# Shaping a minibinder for a Trueperella pyogenes cell division protein

The target is a cell division protein from Trueperella pyogenes, or possibly one domain of it. The site combines a largely nonpolar helical surface with the more polar beginning of the chain.

Target sequence: MSELHLELTELAEAGVDLWETSQALAAAQNLGYPLAEAAILADPYGYLDFIEHWFTPDPDSELCEG

Starting binder, a helical protein of 91 residues: SPMRMAVQIVELFVRLLKEAKSMETVRELAFFLVGFLNFLLDNGSEFDEEVIEEAKERIEELLEDPGASKEEFIKVFKEFLEELEEEFANA

This is the structural model for those sequences.
């Protein structure tokens, strides 16, 4: 789990809608989450792809490794 | 200005790269910076396109190398930032 994923988790726990990029950017700036800020500023589409990968329900494969 | 904002974004990436505590974060920063470089190329920035394309190629080579070190990424980011700062100062 990356430092970026941890920042986004904290934003979500604070009630921020990660899919609303302008809200997420403002919150990252105001709350001091610079990796989230950098990702949104640099590549908002890559950011949305990143949060879709980590913040949607996972496929069952991760639960049934063994 | 668009040039000043781009320099500030790359400055932010250099700082965050130096502070990164895992190679996962390093590689994510590199991936997002490539996305920004693609945005600059696609939208016609005021920077020399060959400077942007060279930086993109150098970063992508590091991303393809599982043994690439954090220091190698820092060097490429810093050299790219220096080139952008020079172009901005001359604009």
């Amino acid at each position: 789990m990356s430092e970026l994923h941890l920042e986004l988790t904290e934003l979500a726990e604070a009630g921020v809608d990660l899919w609303e990029t302008s809200q997420a950017l403002a919150a990252a700036q105001n709350l001091g989450y610079p990796l989230a800020e950098a990702a949104i500023l640099a590549d908002p589409y890559g950011y949305l792809d990143f949060i879709e990968h980590w913040f949607t329900p996972d496929p069952d494969s991760e639960l049934c490794e063994g | 200005s668009p040039m000043r904002m781009a320099v500030q974004i790359v400055e932010l990436f250099v700082r965050l790269l130096k502070e990164a505590k895992s190679m996962e974060t390093v590689r994510e920063l590199a991936f997002f910076l490539v996305g920004f470089l693609n945005f600059l190329l696609d939208n016609g920035s005021e920077f020399d396109e060959e400077v942007i394309e060279e930086a993109k190629e150098r970063i992508e080579e590091l991303l393809e190398d599982p043994g690439a070190s954090k220091e190698e990424f820092i060097k490429v980011f810093k050299e790219f930032l220096e080139e952008l700062e020079e172009e901005f100062a001359n604009a």

The binder initially presents its first two helices and their connecting loop to target residues including Glu3, Leu35, Ala38, Ala42 and Phe50. All structures and binding changes here are computed predictions, not experimental observations.

## 1. Positions 12, 30 and 36

Q: Binder Leu12 rests on target Ala38, Ala30 has no lasting target contact, and Phe36 lies against target Ala42. Is the mutant with Leu12 to Met, Ala30 to Gly and Phe36 to His predicted to be the better binder?

A: Yes, predicted better, and it becomes the running best. Met12 keeps Ala38, while Gly30 stays out of contact. His36 still lies against Ala42 and adds a hydrogen bond to its backbone. A ring that both packs and bonds plausibly helps, though no swap is tested alone.

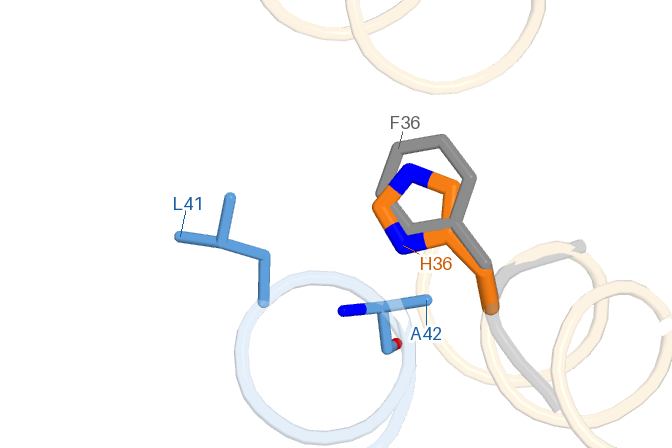
Phe36 to His near target Leu41 and Ala42, with the old side chain gray, the new one orange and the target blue. Throughout, dashed lines are the polar contacts of just the one model drawn; a bond that most other predictions lack is treated as absent in the text.

## 2. Positions 16, 20 and 24

Q: Binder Leu16 touches target Pro34 and Leu35, Ala20 grazes Glu3, and Glu24 hydrogen-bonds to the backbone of Met1 and Ser2. Is predicted binding lost with Leu16 to Ile, Ala20 to His and Glu24 to Leu?

A: Yes, predicted binding declines sharply, and no reliable complex emerges. Leucine cannot make the side-chain hydrogen bonds of Glu24, which may contribute.

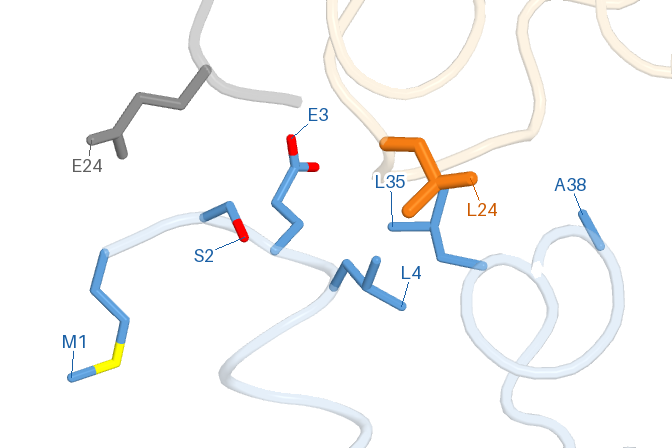
Glu24 to Leu, overlaid on the earlier pose near target Met1, Ser2 and Glu3.

## 3. Positions 13 and 36

Q: Binder Phe13 covers target Ala38 and Ala42, and His36 bonds to the Ala42 backbone. Are Phe13 to Ile and His36 to Leu deleterious to predicted binding?

A: Yes, strongly deleterious, leaving the predicted docking uncertain. Alanines offer a low surface that broad rings can cover, so losing either ring, or the hydrogen bond, could be responsible.

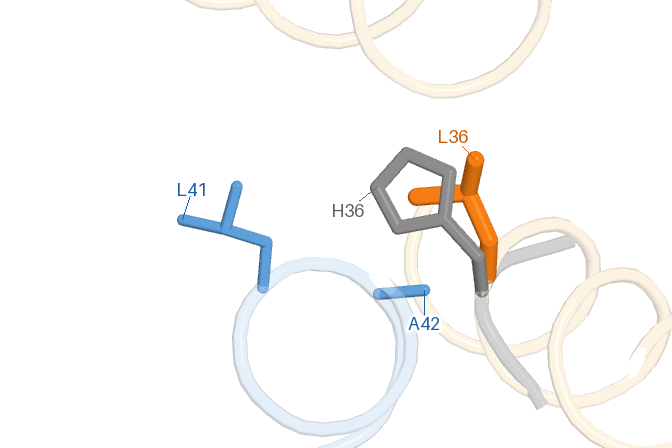
His36 to Leu, overlaid on the earlier pose beside target Leu41 and Ala42.

## 4. Position 29

Q: Binder Leu29, in the second helix, sits against target Leu35. How does Leu29 to Trp affect predicted affinity?

A: Predicted affinity decreases greatly, with no dependable binding arrangement. This swap stands alone, so the cause lies here. Tryptophan is probably too bulky for a space that leucine fits.

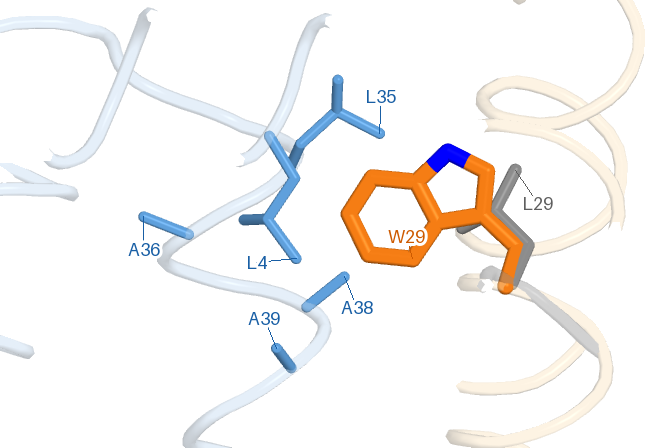
Leu29 to Trp, overlaid on the earlier pose near target Leu4, Leu35 and Ala39.

## 5. Positions 32 and 36

Q: Binder Phe32 nestles among target Leu4, Ala39, Gly46, Tyr47 and Phe50, while His36 meets Ala42. Is the mutant with Phe32 to Leu and His36 to Phe predicted to bind better?

A: No, predicted far worse, and its placement is unclear. The starting design already accommodates Phe36, so suspicion falls more on the smaller residue at 32, although the histidine's hydrogen bond goes too.

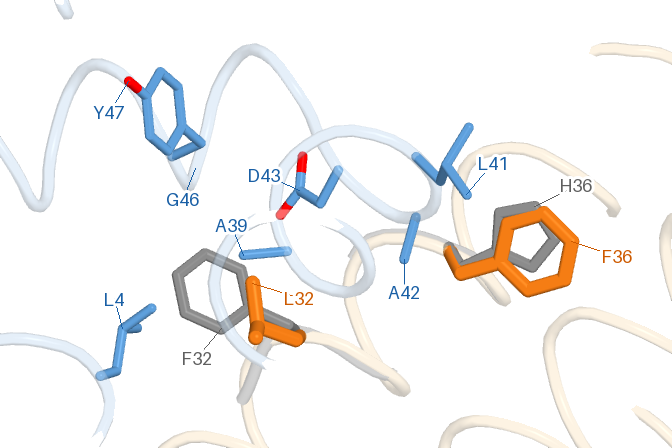
Phe32 to Leu and His36 to Phe, overlaid on the earlier pose near target Ala39, Ala42 and Tyr47.

## 6. Positions 4, 32 and 60

Q: Binder Arg4 and Glu60, in the first and third helices, make no steady target contact, whereas Phe32 occupies its nonpolar pocket. Is predicted binding lost with Arg4 to Glu, Phe32 to Leu and Glu60 to Lys?

A: Yes, predicted binding falls steeply. Leu32 retains target Ala39 and Phe50 but loses Leu4, Gly46 and Tyr47, and binder Phe31 now leans on Phe50. An underfilled pocket is the likely problem, though the charge reversals could act indirectly.

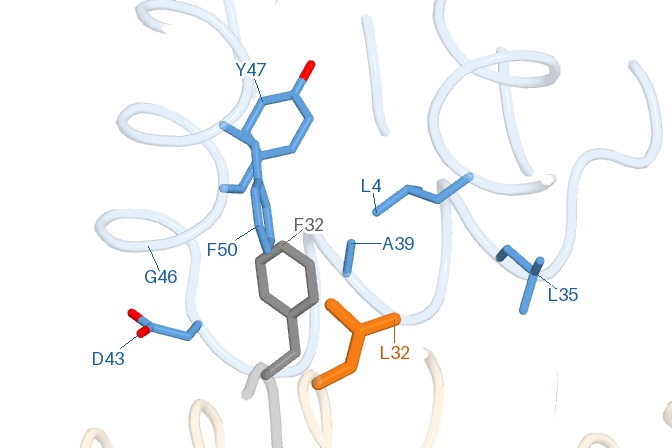
Phe32 to Leu among target Leu4, Ala39, Gly46, Tyr47 and Phe50.

## 7. Positions 13 and 31

Q: Binder Phe13 spans target Ala38 and Ala42, while Phe31 only brushes Gly46. Are Phe13 to Met and Phe31 to Ile deleterious to predicted binding?

A: Yes, severely so, and the model finds no convincing complex. Phe13 has the more substantial contacts, and flexible methionine may be a poor substitute for its flat ring.

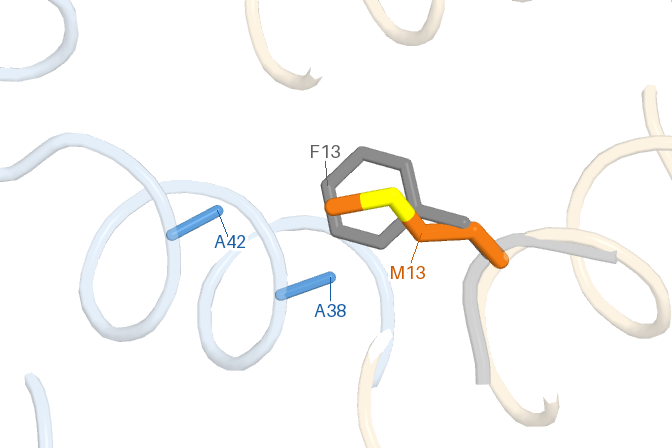
Phe13 to Met, overlaid on the earlier pose beside target Ala38 and Ala42.

## 8. Positions 19 and 32

Q: Binder Glu19 hardly reaches target Glu3, and Phe32 fills the pocket beside Tyr47 and Phe50. What do Glu19 to Leu and Phe32 to Tyr do to predicted affinity?

A: Predicted affinity drops markedly, without a trustworthy pose. Tyrosine keeps the ring, but its hydroxyl may lack room or a bonding partner. Leu19 could share the blame.

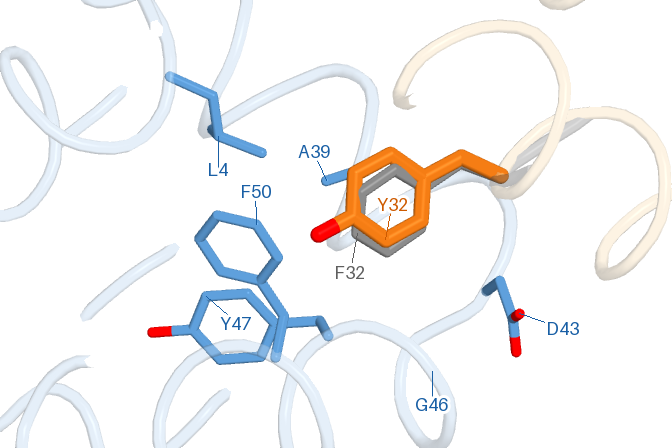
Phe32 to Tyr, overlaid on the earlier pose near target Leu4, Tyr47 and Phe50.

## 9. Positions 16, 22 and 35

Q: Binder Leu16 contacts target Pro34 and Leu35, Ser22 skims Glu3, and Gly35 lies just within reach of Ala42 and Asp43. Is the mutant with Leu16 to Ala, Ser22 to Lys and Gly35 to Arg predicted to bind better?

A: No, predicted much worse, with its docking unresolved. Alanine may leave a gap, or arginine may crowd the interface despite the nearby negative charge.

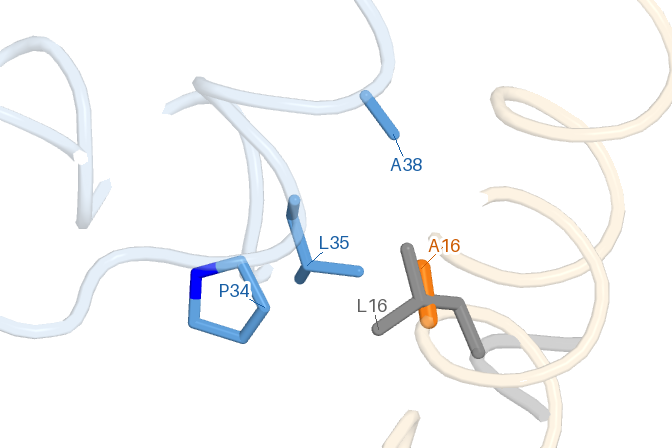
Leu16 to Ala beside target Pro34, Leu35 and Ala38.

## 10. Position 16

Q: Binder Leu16, in the first helix, presses against target Pro34 and Leu35. Is predicted binding lost with Leu16 to Val?

A: No, predicted binding improves, and this mutant becomes the running best. Val16 keeps both partners. Binder Ile9 now reaches target Ala42, and Met12 adds Glu37 and Leu41. The shorter side chain may let the helix settle closer while still providing nonpolar contact.

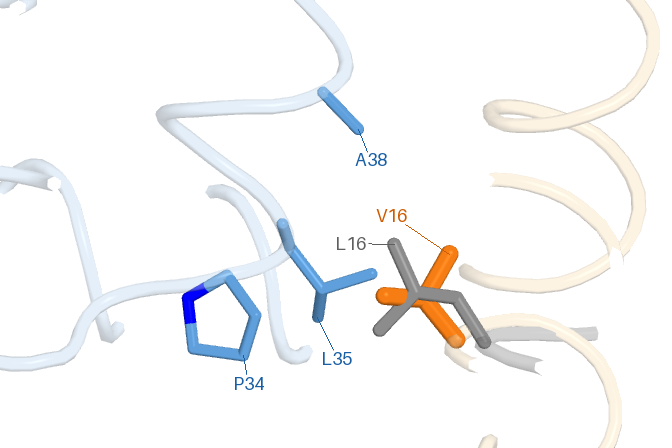
Leu16 to Val beside target Pro34, Leu35 and Ala38.

## 11. Positions 16, 21 and 32

Q: Binder Val16 touches target Pro34 and Leu35, Lys21 lies against Glu3 and bonds to it through its own backbone, and Phe32 sits in its pocket. Are Val16 to Leu, Lys21 to Glu and Phe32 to Leu deleterious to predicted binding?

A: Yes, highly deleterious in the model. Leu16 keeps only Pro34, and Leu32 only Ala39 and Phe50. Glu21 leaves Glu3, perhaps through charge repulsion. Binder Ser22 and Glu24 also lose their hydrogen bonds to the target's first residues, and a new contact between binder Glu28 and target Leu4 evidently cannot compensate.

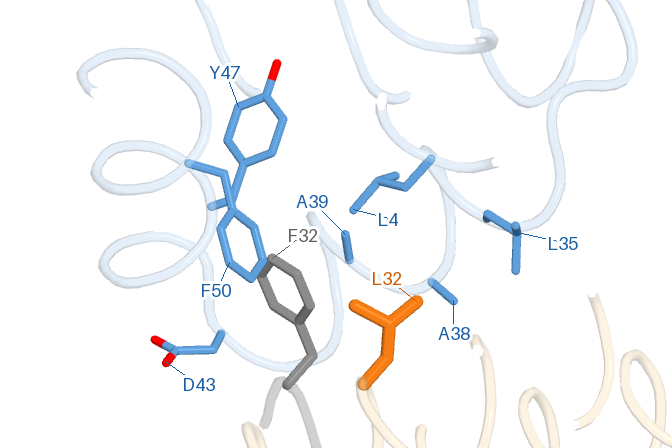
Phe32 to Leu near target Leu4, Ala39, Tyr47 and Phe50.

## 12. Positions 9, 19 and 22

Q: Binder Ile9 rests on target Ala42, Glu19 grazes Glu3, and the Ser22 backbone hydrogen-bonds to Glu3. How do Ile9 to Ala, Glu19 to Tyr and Ser22 to Arg affect predicted affinity?

A: Predicted affinity decreases sharply, and no credible arrangement appears. Alanine probably cannot reach as far as isoleucine, and the larger residues may disturb the loop.

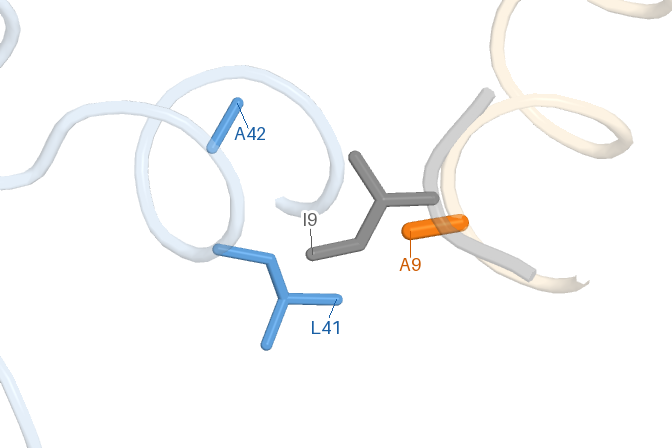
Ile9 to Ala, overlaid on the earlier pose near target Leu41 and Ala42.

## 13. Position 48

Q: Binder Asp48 sits in a loop with no regular target contact. Is the Asp48 to Ser mutant predicted to be the better binder?

A: No, predicted comparable, so the swap is not kept. Ser48 also stays clear of the target, which likely explains the indifference.

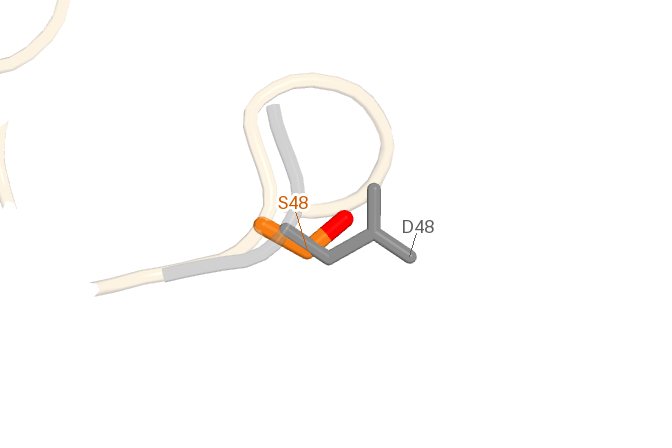
Asp48 to Ser, with no target residue near enough to draw.

## 14. Positions 28, 29 and 32

Q: Binder Glu28 bonds to target Ser2 and touches Phe50, Leu29 meets Leu35, and Phe32 fills the neighbouring pocket. Is predicted binding lost with Glu28 to Gln, Leu29 to Glu and Phe32 to Ile?

A: Yes, predicted binding declines heavily, and the pose is in doubt. Placing a charge against Leu35 and removing the pocket's ring could each be costly.

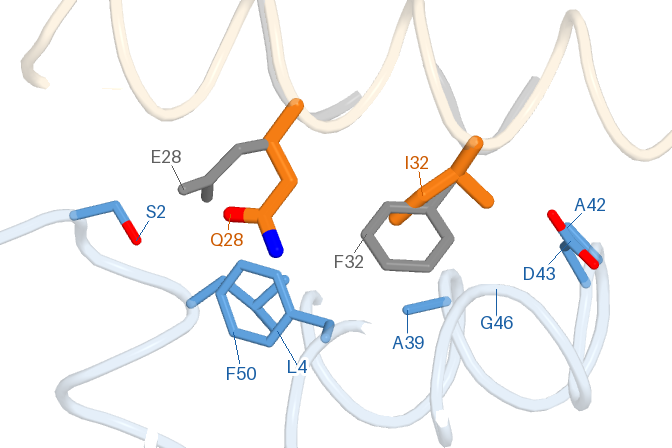
Phe32 to Ile and Glu28 to Gln, overlaid on the earlier pose near target Ser2, Leu4 and Phe50.

## 15. Positions 12 and 17

Q: Binder Met12 touches target Glu37, Ala38 and Leu41, while Leu17 has no persistent target contact. Are Met12 to Leu and Leu17 to Val deleterious to predicted binding?

A: No, they are predicted to be advantageous, giving a new running best. Leu12 keeps Glu37 and Ala38, binder Ile9 takes over Leu41, and Val17 stays off the target. The first helix may sit more snugly, but the contacts do not clearly explain the gain.

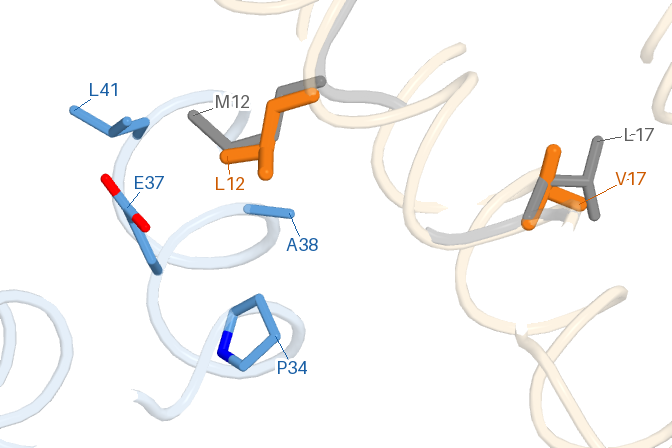
Met12 to Leu and Leu17 to Val near target Pro34, Glu37, Ala38 and Leu41.

## 16. Positions 31 and 64

Q: Neither binder Phe31 nor Glu64 now touches the target consistently. What is the effect of Phe31 to Ser and Glu64 to Asn on predicted affinity?

A: There is no discernible predicted effect, and the running best stands. Neither replacement engages the target, suggesting that the ring at 31 is dispensable here.

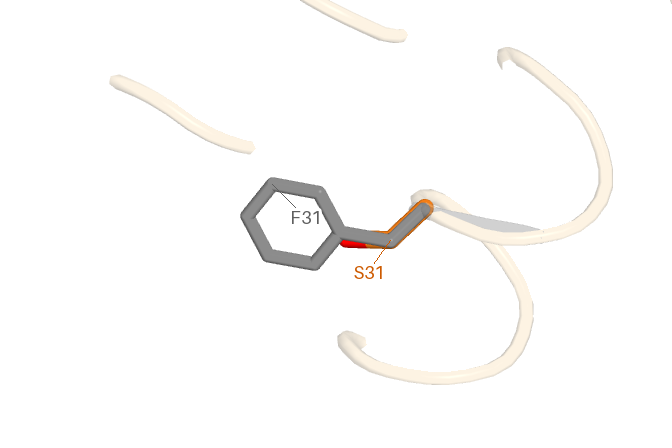
Phe31 to Ser, with no target residue within drawing range.

## What this target wants

The best design overall is mutant 15, predicted to bind far better than the start and modelled with a confident interface. It carries Val16, Val17, Gly30 and His36, with position 12 back at leucine.

Final sequence: SPMRMAVQIVELFVRVVKEAKSMETVRELGFFLVGHLNFLLDNGSEFDEEVIEEAKERIEELLEDPGASKEEFIKVFKEFLEELEEEFANA

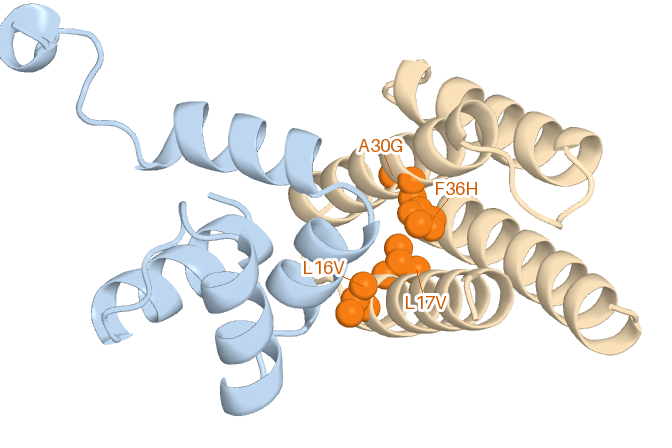
The final complex, with the target pale blue, the binder pale orange and side chains that differ from the start as orange spheres.

The predictions favor a closely fitted nonpolar core. On the binder's first helix, Ile9, Leu12 and Phe13 cover the target surface around Ala38, Leu41 and Ala42, while compact Val16 meets Pro34 and Leu35. On the second, they favor leucine at 29 against target Leu35, and phenylalanine at 32 among target Leu4, Ala39, Gly46, Tyr47 and Phe50.

At the edges they favor hydrogen bonding: binder His36 to the target's Ala42 backbone, and binder Lys21, Ser22, Glu24, Thr25 and Glu28 to target Met1, Ser2 and Glu3.

They disfavor tryptophan at binder position 29. With less certainty, because those swaps come in groups, they also argue against replacing Phe13 or Phe32, putting a negative charge at 21 or 29, and removing the polar side chain at 24.